# Mutating a minibinder against a MarR-type protein

The target is an HTH marR-type domain-containing protein from the Terrabacteria group, possibly a single domain of it: MKFTLDDSFGFILNRTNTKLKNELSQRFKEYNVTPEQWAVLNRLWEQDGITPKELSESIFKDKPNTNRILEKLQMKELIVRKPHPVDKRAYQIFLTERGWALREQLIPIVIQLLEELTEGIEEHKVIEMKILLNQIYKNIN

The starting binder has 72 residues: QRRLSPEEVAELVRRLRDYAERNPPDPDSPTLADFERRRVARFARSLERNPEYAGNEEFIEEARRALLRALQ

Predicted starting complex, target first:
Amino acid sequence: MKFTLDDSFGFILNRTNTKLKNELSQRFKEYNVTPEQWAVLNRLWEQDGITPKELSESIFKDKPNTNRILEKLQMKELIVRKPHPVDKRAYQIFLTERGWALREQLIPIVIQLLEELTEGIEEHKVIEMKILLNQIYKNIN
Amino acid sequence: QRRLSPEEVAELVRRLRDYAERNPPDPDSPTLADFERRRVARFARSLERNPEYAGNEEFIEEARRALLRALQ
């Protein structure tokens, strides 16, 4: 019987996530997008026209830098801010034509990486892993 | 979100298999359409090898969504 760091659930989870993040960073370099910018763009590709508050809540639970990320995306002409039609103190975030076009370049990269990471694992096991990881996430308030 | 009946699940399983047979994926294509074809093929193979997963609600919902995206 042997108990090592390599058998620790927490260590295995952390090193797997670190590899995913590092690989995304590397593959996104050619497009001048960071993983945190990717998260914002991905939410907006699902539904633009949302507020920075809604965006922060959906992606950055701790929300330390949402506005800074949005400023960088705006400087890259990937988003625009428009006054909220009802709440004068709010803005809605919309994708530009360039922001929508970037979707076609980045999503294939992410999908390809995920296929590489799960190579040799049957689909039902991939689904089971997702279910179990969500349960683990929910176990701690 | 509505739970599928056993009959609806059986129909989905048939559609996944039929789709995969008629739409063989190009393993080298980077397009989103071919990514969805590969994913449908993986679901079909998984159900073929492990038919008990037709009773797993989360698996079936993921398979249903994959088929719907591939049909777009």

The site is a mostly helical stretch of the target from R103 to I131. It mixes nonpolar residues (I107, P108, I111, L114, I127, I131) with glutamates (E115, E122, E123, E128) and other polar side chains (R103, Q112, H124, K130). All structures and binding outcomes here are computed predictions, and none comes from an assay.

Each design is built on the baseline, the best binder so far. The first baseline is the starting sequence, which has no reliable placement on the target.

## 1. R38E+F43E+E58H

With R38E+F43E+E58H, predicted binding deteriorates relative to the baseline. Binder helix 2 trades an arginine and an aromatic ring for glutamates, while helix 4 loses a negative charge. Neither binder docks convincingly, so contacts cannot explain the result. The starting sequence stays.

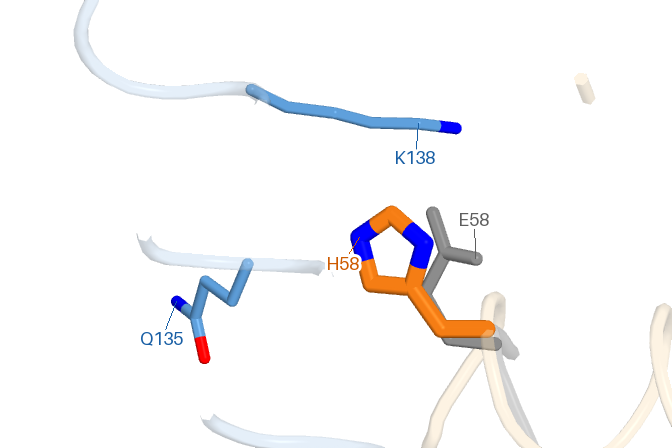
E58H near target Q135 and K138, with the old binder laid onto the new pose (old side chain gray, new one orange, target residues blue). Throughout, dashed lines are the polar contacts of just the one model drawn; only those that persist from model to model count as bonds in the text.

## 2. N50H

The change is N50H, and the computed verdict is stabilizing for binding. The binder now takes a defined position, with this loop histidine hydrogen-bonding to target E122 and resting against target H124. A ring that offers both a polar group and a flat face plausibly helps seat the loop. N50H is carried forward.

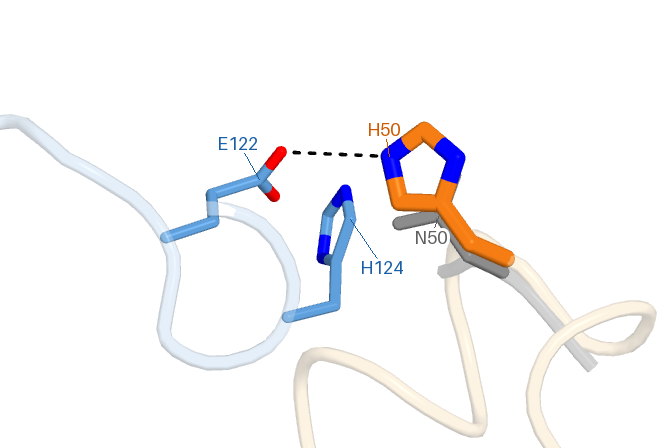
N50H with target E122 and H124.

## 3. P30L+R49N+L67Y

The mutant P30L+R49N+L67Y is predicted to be strongly affinity-reducing. In the baseline, binder R49 on helix 2 forms a salt bridge with target E122, while P30 in a loop and L67 on helix 4 make no lasting contact. The mutant cannot be placed reliably. Losing the arginine's charge is a likely cause, though no mutation is tested alone. The baseline stands.

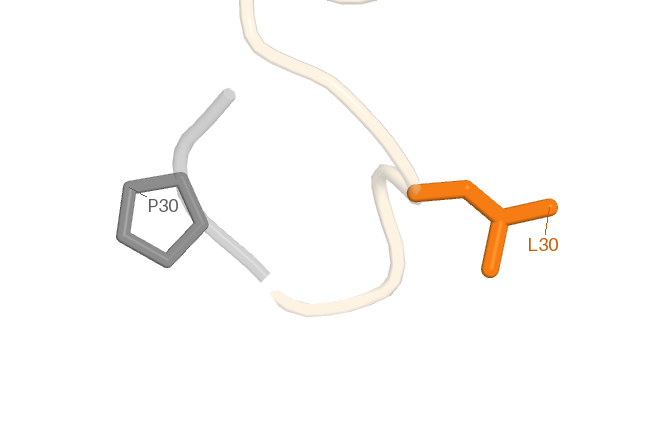
P30L, with the variant laid onto the earlier pose and no target residue close enough to draw.

## 4. R49K+Y53N+E58I

The R49K+Y53N+E58I variant is modelled as a far weaker binder than the baseline. Beforehand, binder R49 pairs with target E122, and E58 on helix 4 lies against target I131. Binder Y53 on helix 3 covers target H124 and E128 and hydrogen-bonds to the latter. The variant has no settled position and is dropped. Lysine preserves the charge at 49, so the missing tyrosine ring is a reasonable suspect.

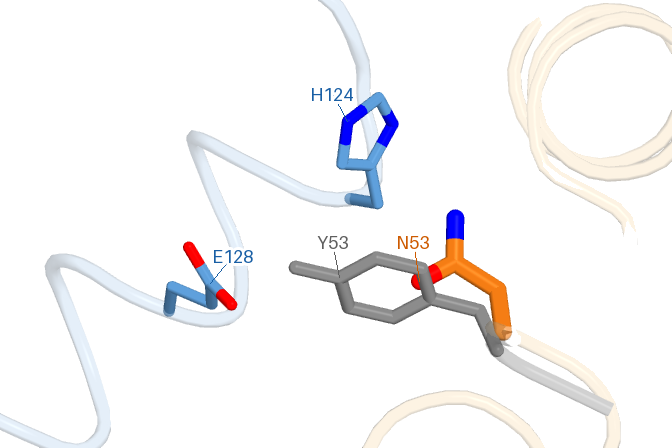
Y53N with target H124 and E128, the variant overlaid on the earlier pose.

## 5. L32A

As a variant of the baseline, L32A is expected to bind the target far more weakly. Binder L32 on helix 2 only grazes target I107 and I111, yet with alanine the binder no longer docks clearly. Leucine suits these nonpolar neighbours, but such light contact does not explain so large a loss. L32 stays.

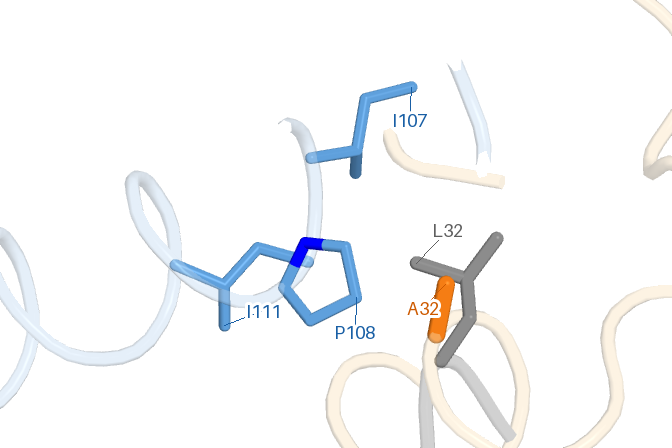
L32A with target I107, P108 and I111.

## 6. L32K+R38L+E62D

With L32K+R38L+E62D, predicted binding deteriorates sharply. L32K puts a charge where leucine brushes target I107 and I111. R38L removes helix 2's partner in a salt bridge to target E115, and E62D shortens a helix 4 side chain that leans on target I127. Any of these could contribute, and the variant has no dependable placement to inspect. None is kept.

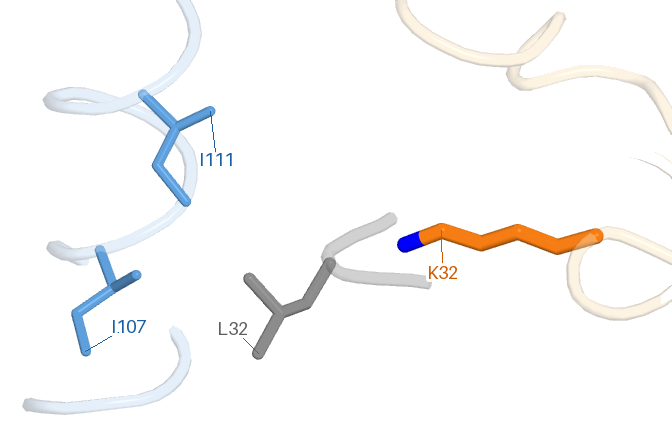
L32K with target I107 and I111, the variant overlaid on the earlier pose.

## 7. R39Y

The change is R39Y, and the computed verdict is strongly destabilizing for binding. Binder R39 on helix 2 forms a salt bridge with target E123, although it also sits near the positive target K130. With tyrosine, the binder's position becomes uncertain. The attraction to E123 appears to outweigh any repulsion from K130, and R39 stays.

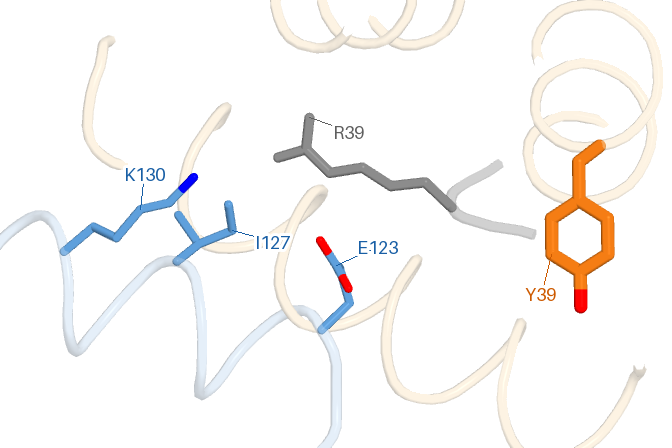
R39Y with target E123, I127 and K130, the variant overlaid on the earlier pose.

## 8. R39H+Y53G+F59A

The mutant R39H+Y53G+F59A is predicted to be strongly affinity-reducing. It gives up the arginine paired with target E123, the tyrosine against target H124 and E128, and the helix 4 phenylalanine against target H124 and I127. No convincing complex remains, probably because so much charge and aromatic surface go at once. The baseline is unchanged.

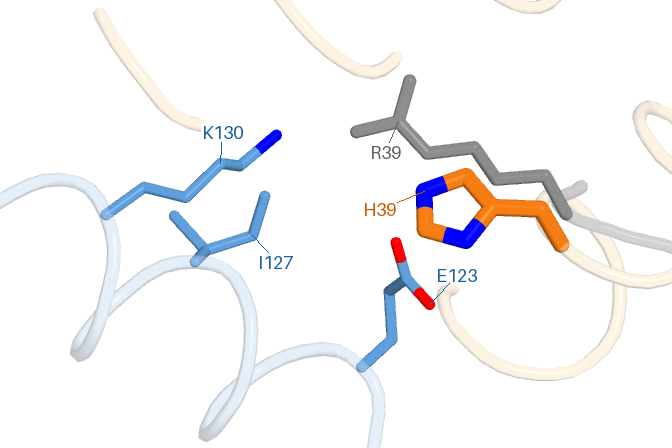
R39H with target E123, I127 and K130, the variant overlaid on the earlier pose.

## 9. Y19F+F43I+A66V

The Y19F+F43I+A66V variant is modelled as a far stronger binder than the baseline. On helix 2, binder I43 lies against target E123 and I127, just as F43 does. Positions 19 on helix 1 and 66 on helix 4 have no lasting target contact before or after. The contacts do not explain the gain, though better packing within the binder is one possibility. All three mutations join N50H in the baseline.

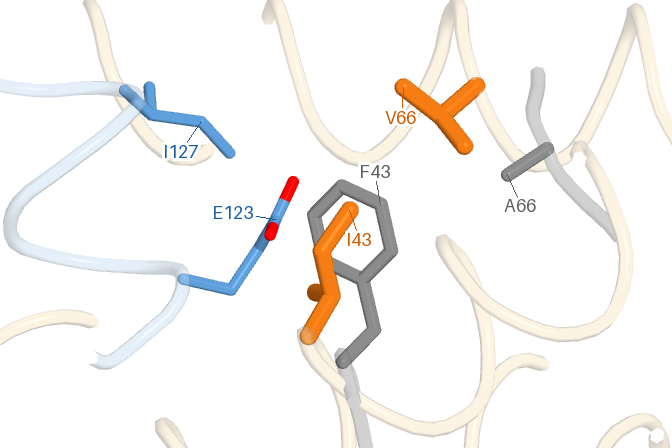
F43I and A66V, with target E123 and I127.

## 10. L32Y

As a variant of the baseline, L32Y is expected to bind the target more weakly. Both leucine and tyrosine rest on target I111, so the larger, more polar side chain finds no new partner. Together with L32A, this suggests a preference for a medium-sized aliphatic residue. Leucine is retained.

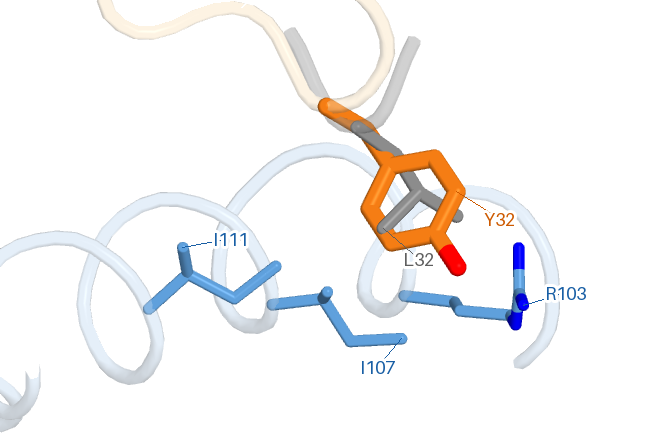
L32Y with target R103, I107 and I111.

## 11. R42H+H50K+Y53I

With R42H+H50K+Y53I, predicted binding deteriorates greatly. In the baseline, binder R42 on helix 2 forms salt bridges with target E115 and E123. Binder H50 and Y53 both touch target H124 and hydrogen-bond to target E122 and E128, respectively. The variant loses its defined position and is discarded. A short, mostly neutral histidine probably substitutes poorly for arginine, and neither lysine nor isoleucine supplies a ring.

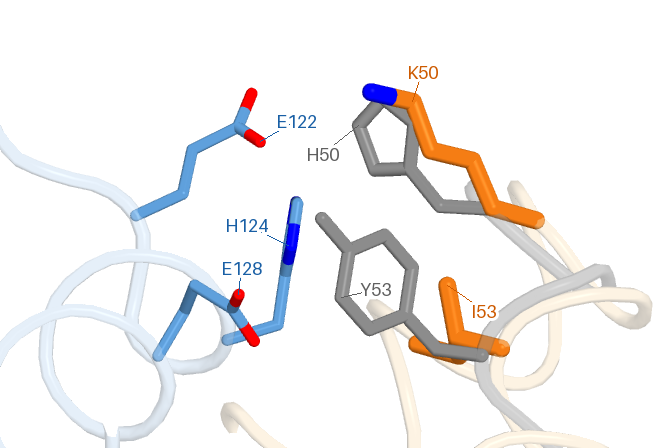
H50K and Y53I, with target E122, H124 and E128.

## 12. P30L+F35Y+E36R

The change is P30L+F35Y+E36R, and the computed verdict is stabilizing for binding. In the loop, binder L30 keeps proline's contact with target P108 and also reaches Q112. On helix 2, binder Y35 keeps phenylalanine's contacts with target I111 and E115 and adds L114. Position 36 has no steady target partner either way.

Elsewhere, binder R42 loses its salt bridge to target E123, and binder S46 loses its hydrogen bond to that residue's backbone. The broader packing seems to more than compensate, although no single mutation can be credited. All three are carried forward.

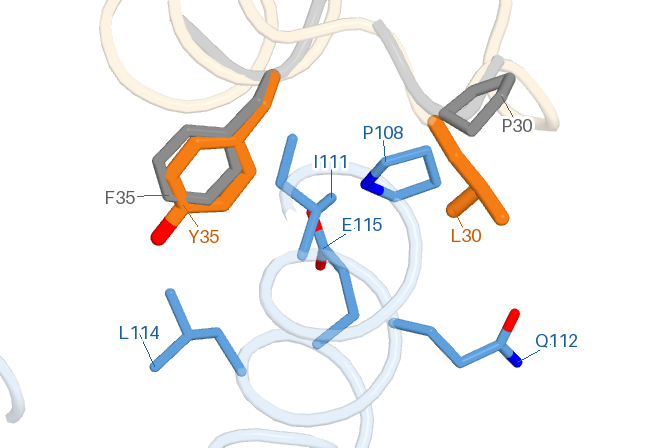
F35Y and P30L, with target P108, I111, Q112, L114 and E115.

## 13. S46Y+H50Y+Y53H

The mutant S46Y+H50Y+Y53H is predicted to be strongly affinity-reducing. Binder S46 on helix 2 hydrogen-bonds to the backbone and side chain of target H124, whereas tyrosine merely rests against it. Positions 50 and 53 disengage, and binder R49 loses target E122. New salt bridges, from binder R42 to target E123 and binder E62 to target K130, do not make up the difference. Crowding around H124 may be responsible. The baseline stands.

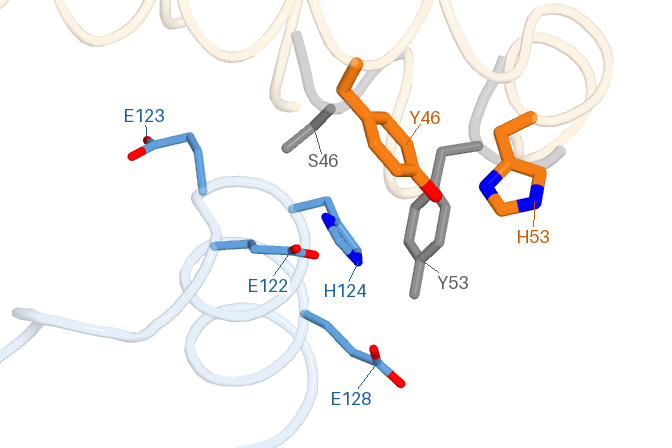
S46Y and Y53H, with target E122, E123, H124 and E128.

## 14. R49M+Y53L+F59Y

The R49M+Y53L+F59Y variant is modelled as a far weaker binder than the baseline. Methionine at 49 loses the salt bridge to target E122, and leucine at 53 keeps target H124 but no longer reaches E128. Binder Y59 preserves the contacts with target H124 and I127, while binder S46 loses its hydrogen bond to the H124 side chain. The missing polar interactions probably explain the decline, and the design is dropped.

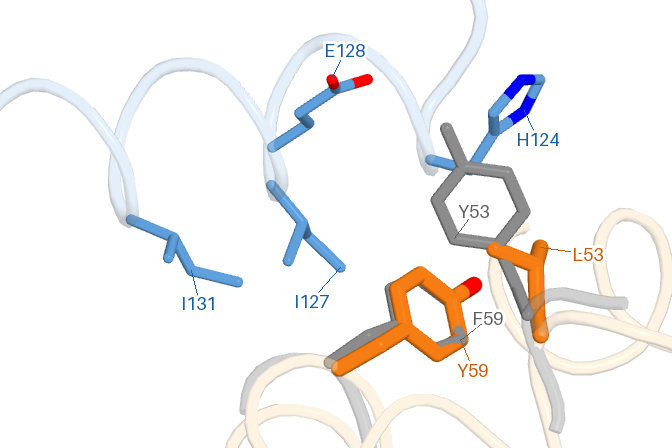
F59Y and Y53L, with target H124, I127, E128 and I131.

## 15. Y35A+R38N+E58R

As a variant of the baseline, Y35A+R38N+E58R is expected to bind far more weakly. Alanine at 35 retains target I111 but loses L114 and E115, and asparagine at 38 gives up the E115 salt bridge. Position 58 still touches target I131. Binder R42 and S46 regain their bonds to target E123, but the losses around E115 appear to matter more. None of the mutations is kept.

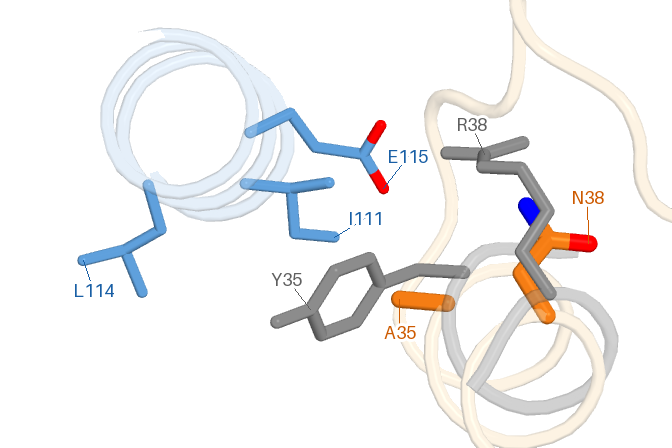
Y35A and R38N, with target I111, L114 and E115.

## 16. L30S+Y53F+E62D

With L30S+Y53F+E62D, predicted binding deteriorates steeply. Serine at 30 keeps target P108 but loses Q112, and binder Y35 slips off target L114. Phenylalanine at 53 preserves the ring's packing but cannot hydrogen-bond to target E128. Binder D62 stays on target I127 and gains a salt bridge to K130, while binder R42 regains its bridge to target E123. The lost packing and hydroxyl plausibly outweigh these gains, and the baseline holds.

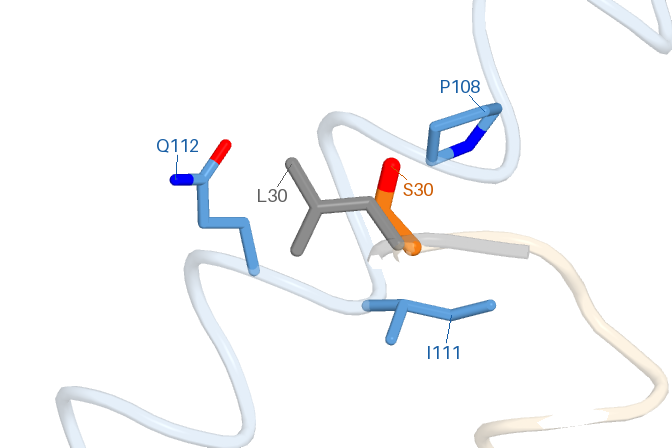
L30S with target P108, I111 and Q112.

## The resulting binder

Design 12 is the best overall and is predicted to bind far better than the start. It carries Y19F+P30L+F35Y+E36R+F43I+N50H+A66V.

Its sequence is: QRRLSPEEVAELVRRLRDFAERNPPDPDSLTLADYRRRRVARIARSLERHPEYAGNEEFIEEARRVLLRALQ

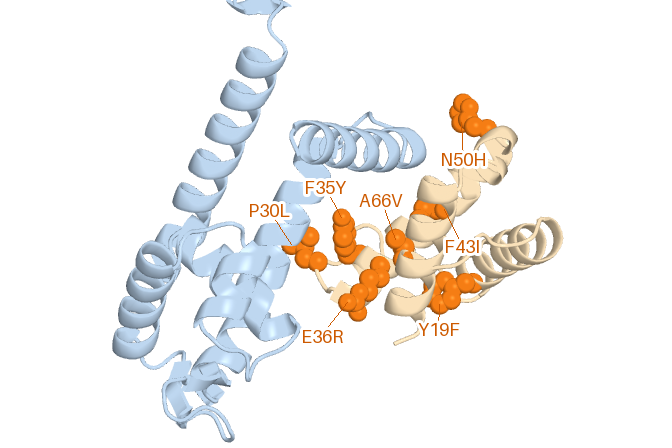
The whole final complex, with the target pale blue, the binder pale orange and side chains that differ from the start as orange spheres.

## What this target wants from a binder

The predictions favor arginines along binder helix 2 facing the target's glutamates: R38 and R42 for E115, R39 for E123, and R49 for E122. Every design that replaces one fares worse, though only R39 is tested alone.

Around target H124, they favor a small hydrogen-bonding serine at binder position 46 and rings with polar groups at 50 and 53. Binder H50, which helps as a single mutation, reaches target E122, and binder Y53 reaches target E128.

Packing completes the modelled interface. Binder L30, L32 and Y35 cover the target helix from I107 to E115, with leucine preferred over alanine or tyrosine at 32. Binder I43, F59 and E62 meet target I127, and binder E58 meets target I131.

The predictions argue against neutralizing the arginines, shrinking positions 30 and 35, enlarging 46 or replacing Y53, although most of this evidence comes from combined mutations. They also disfavor gaining a salt bridge at the expense of established packing and hydrogen bonds.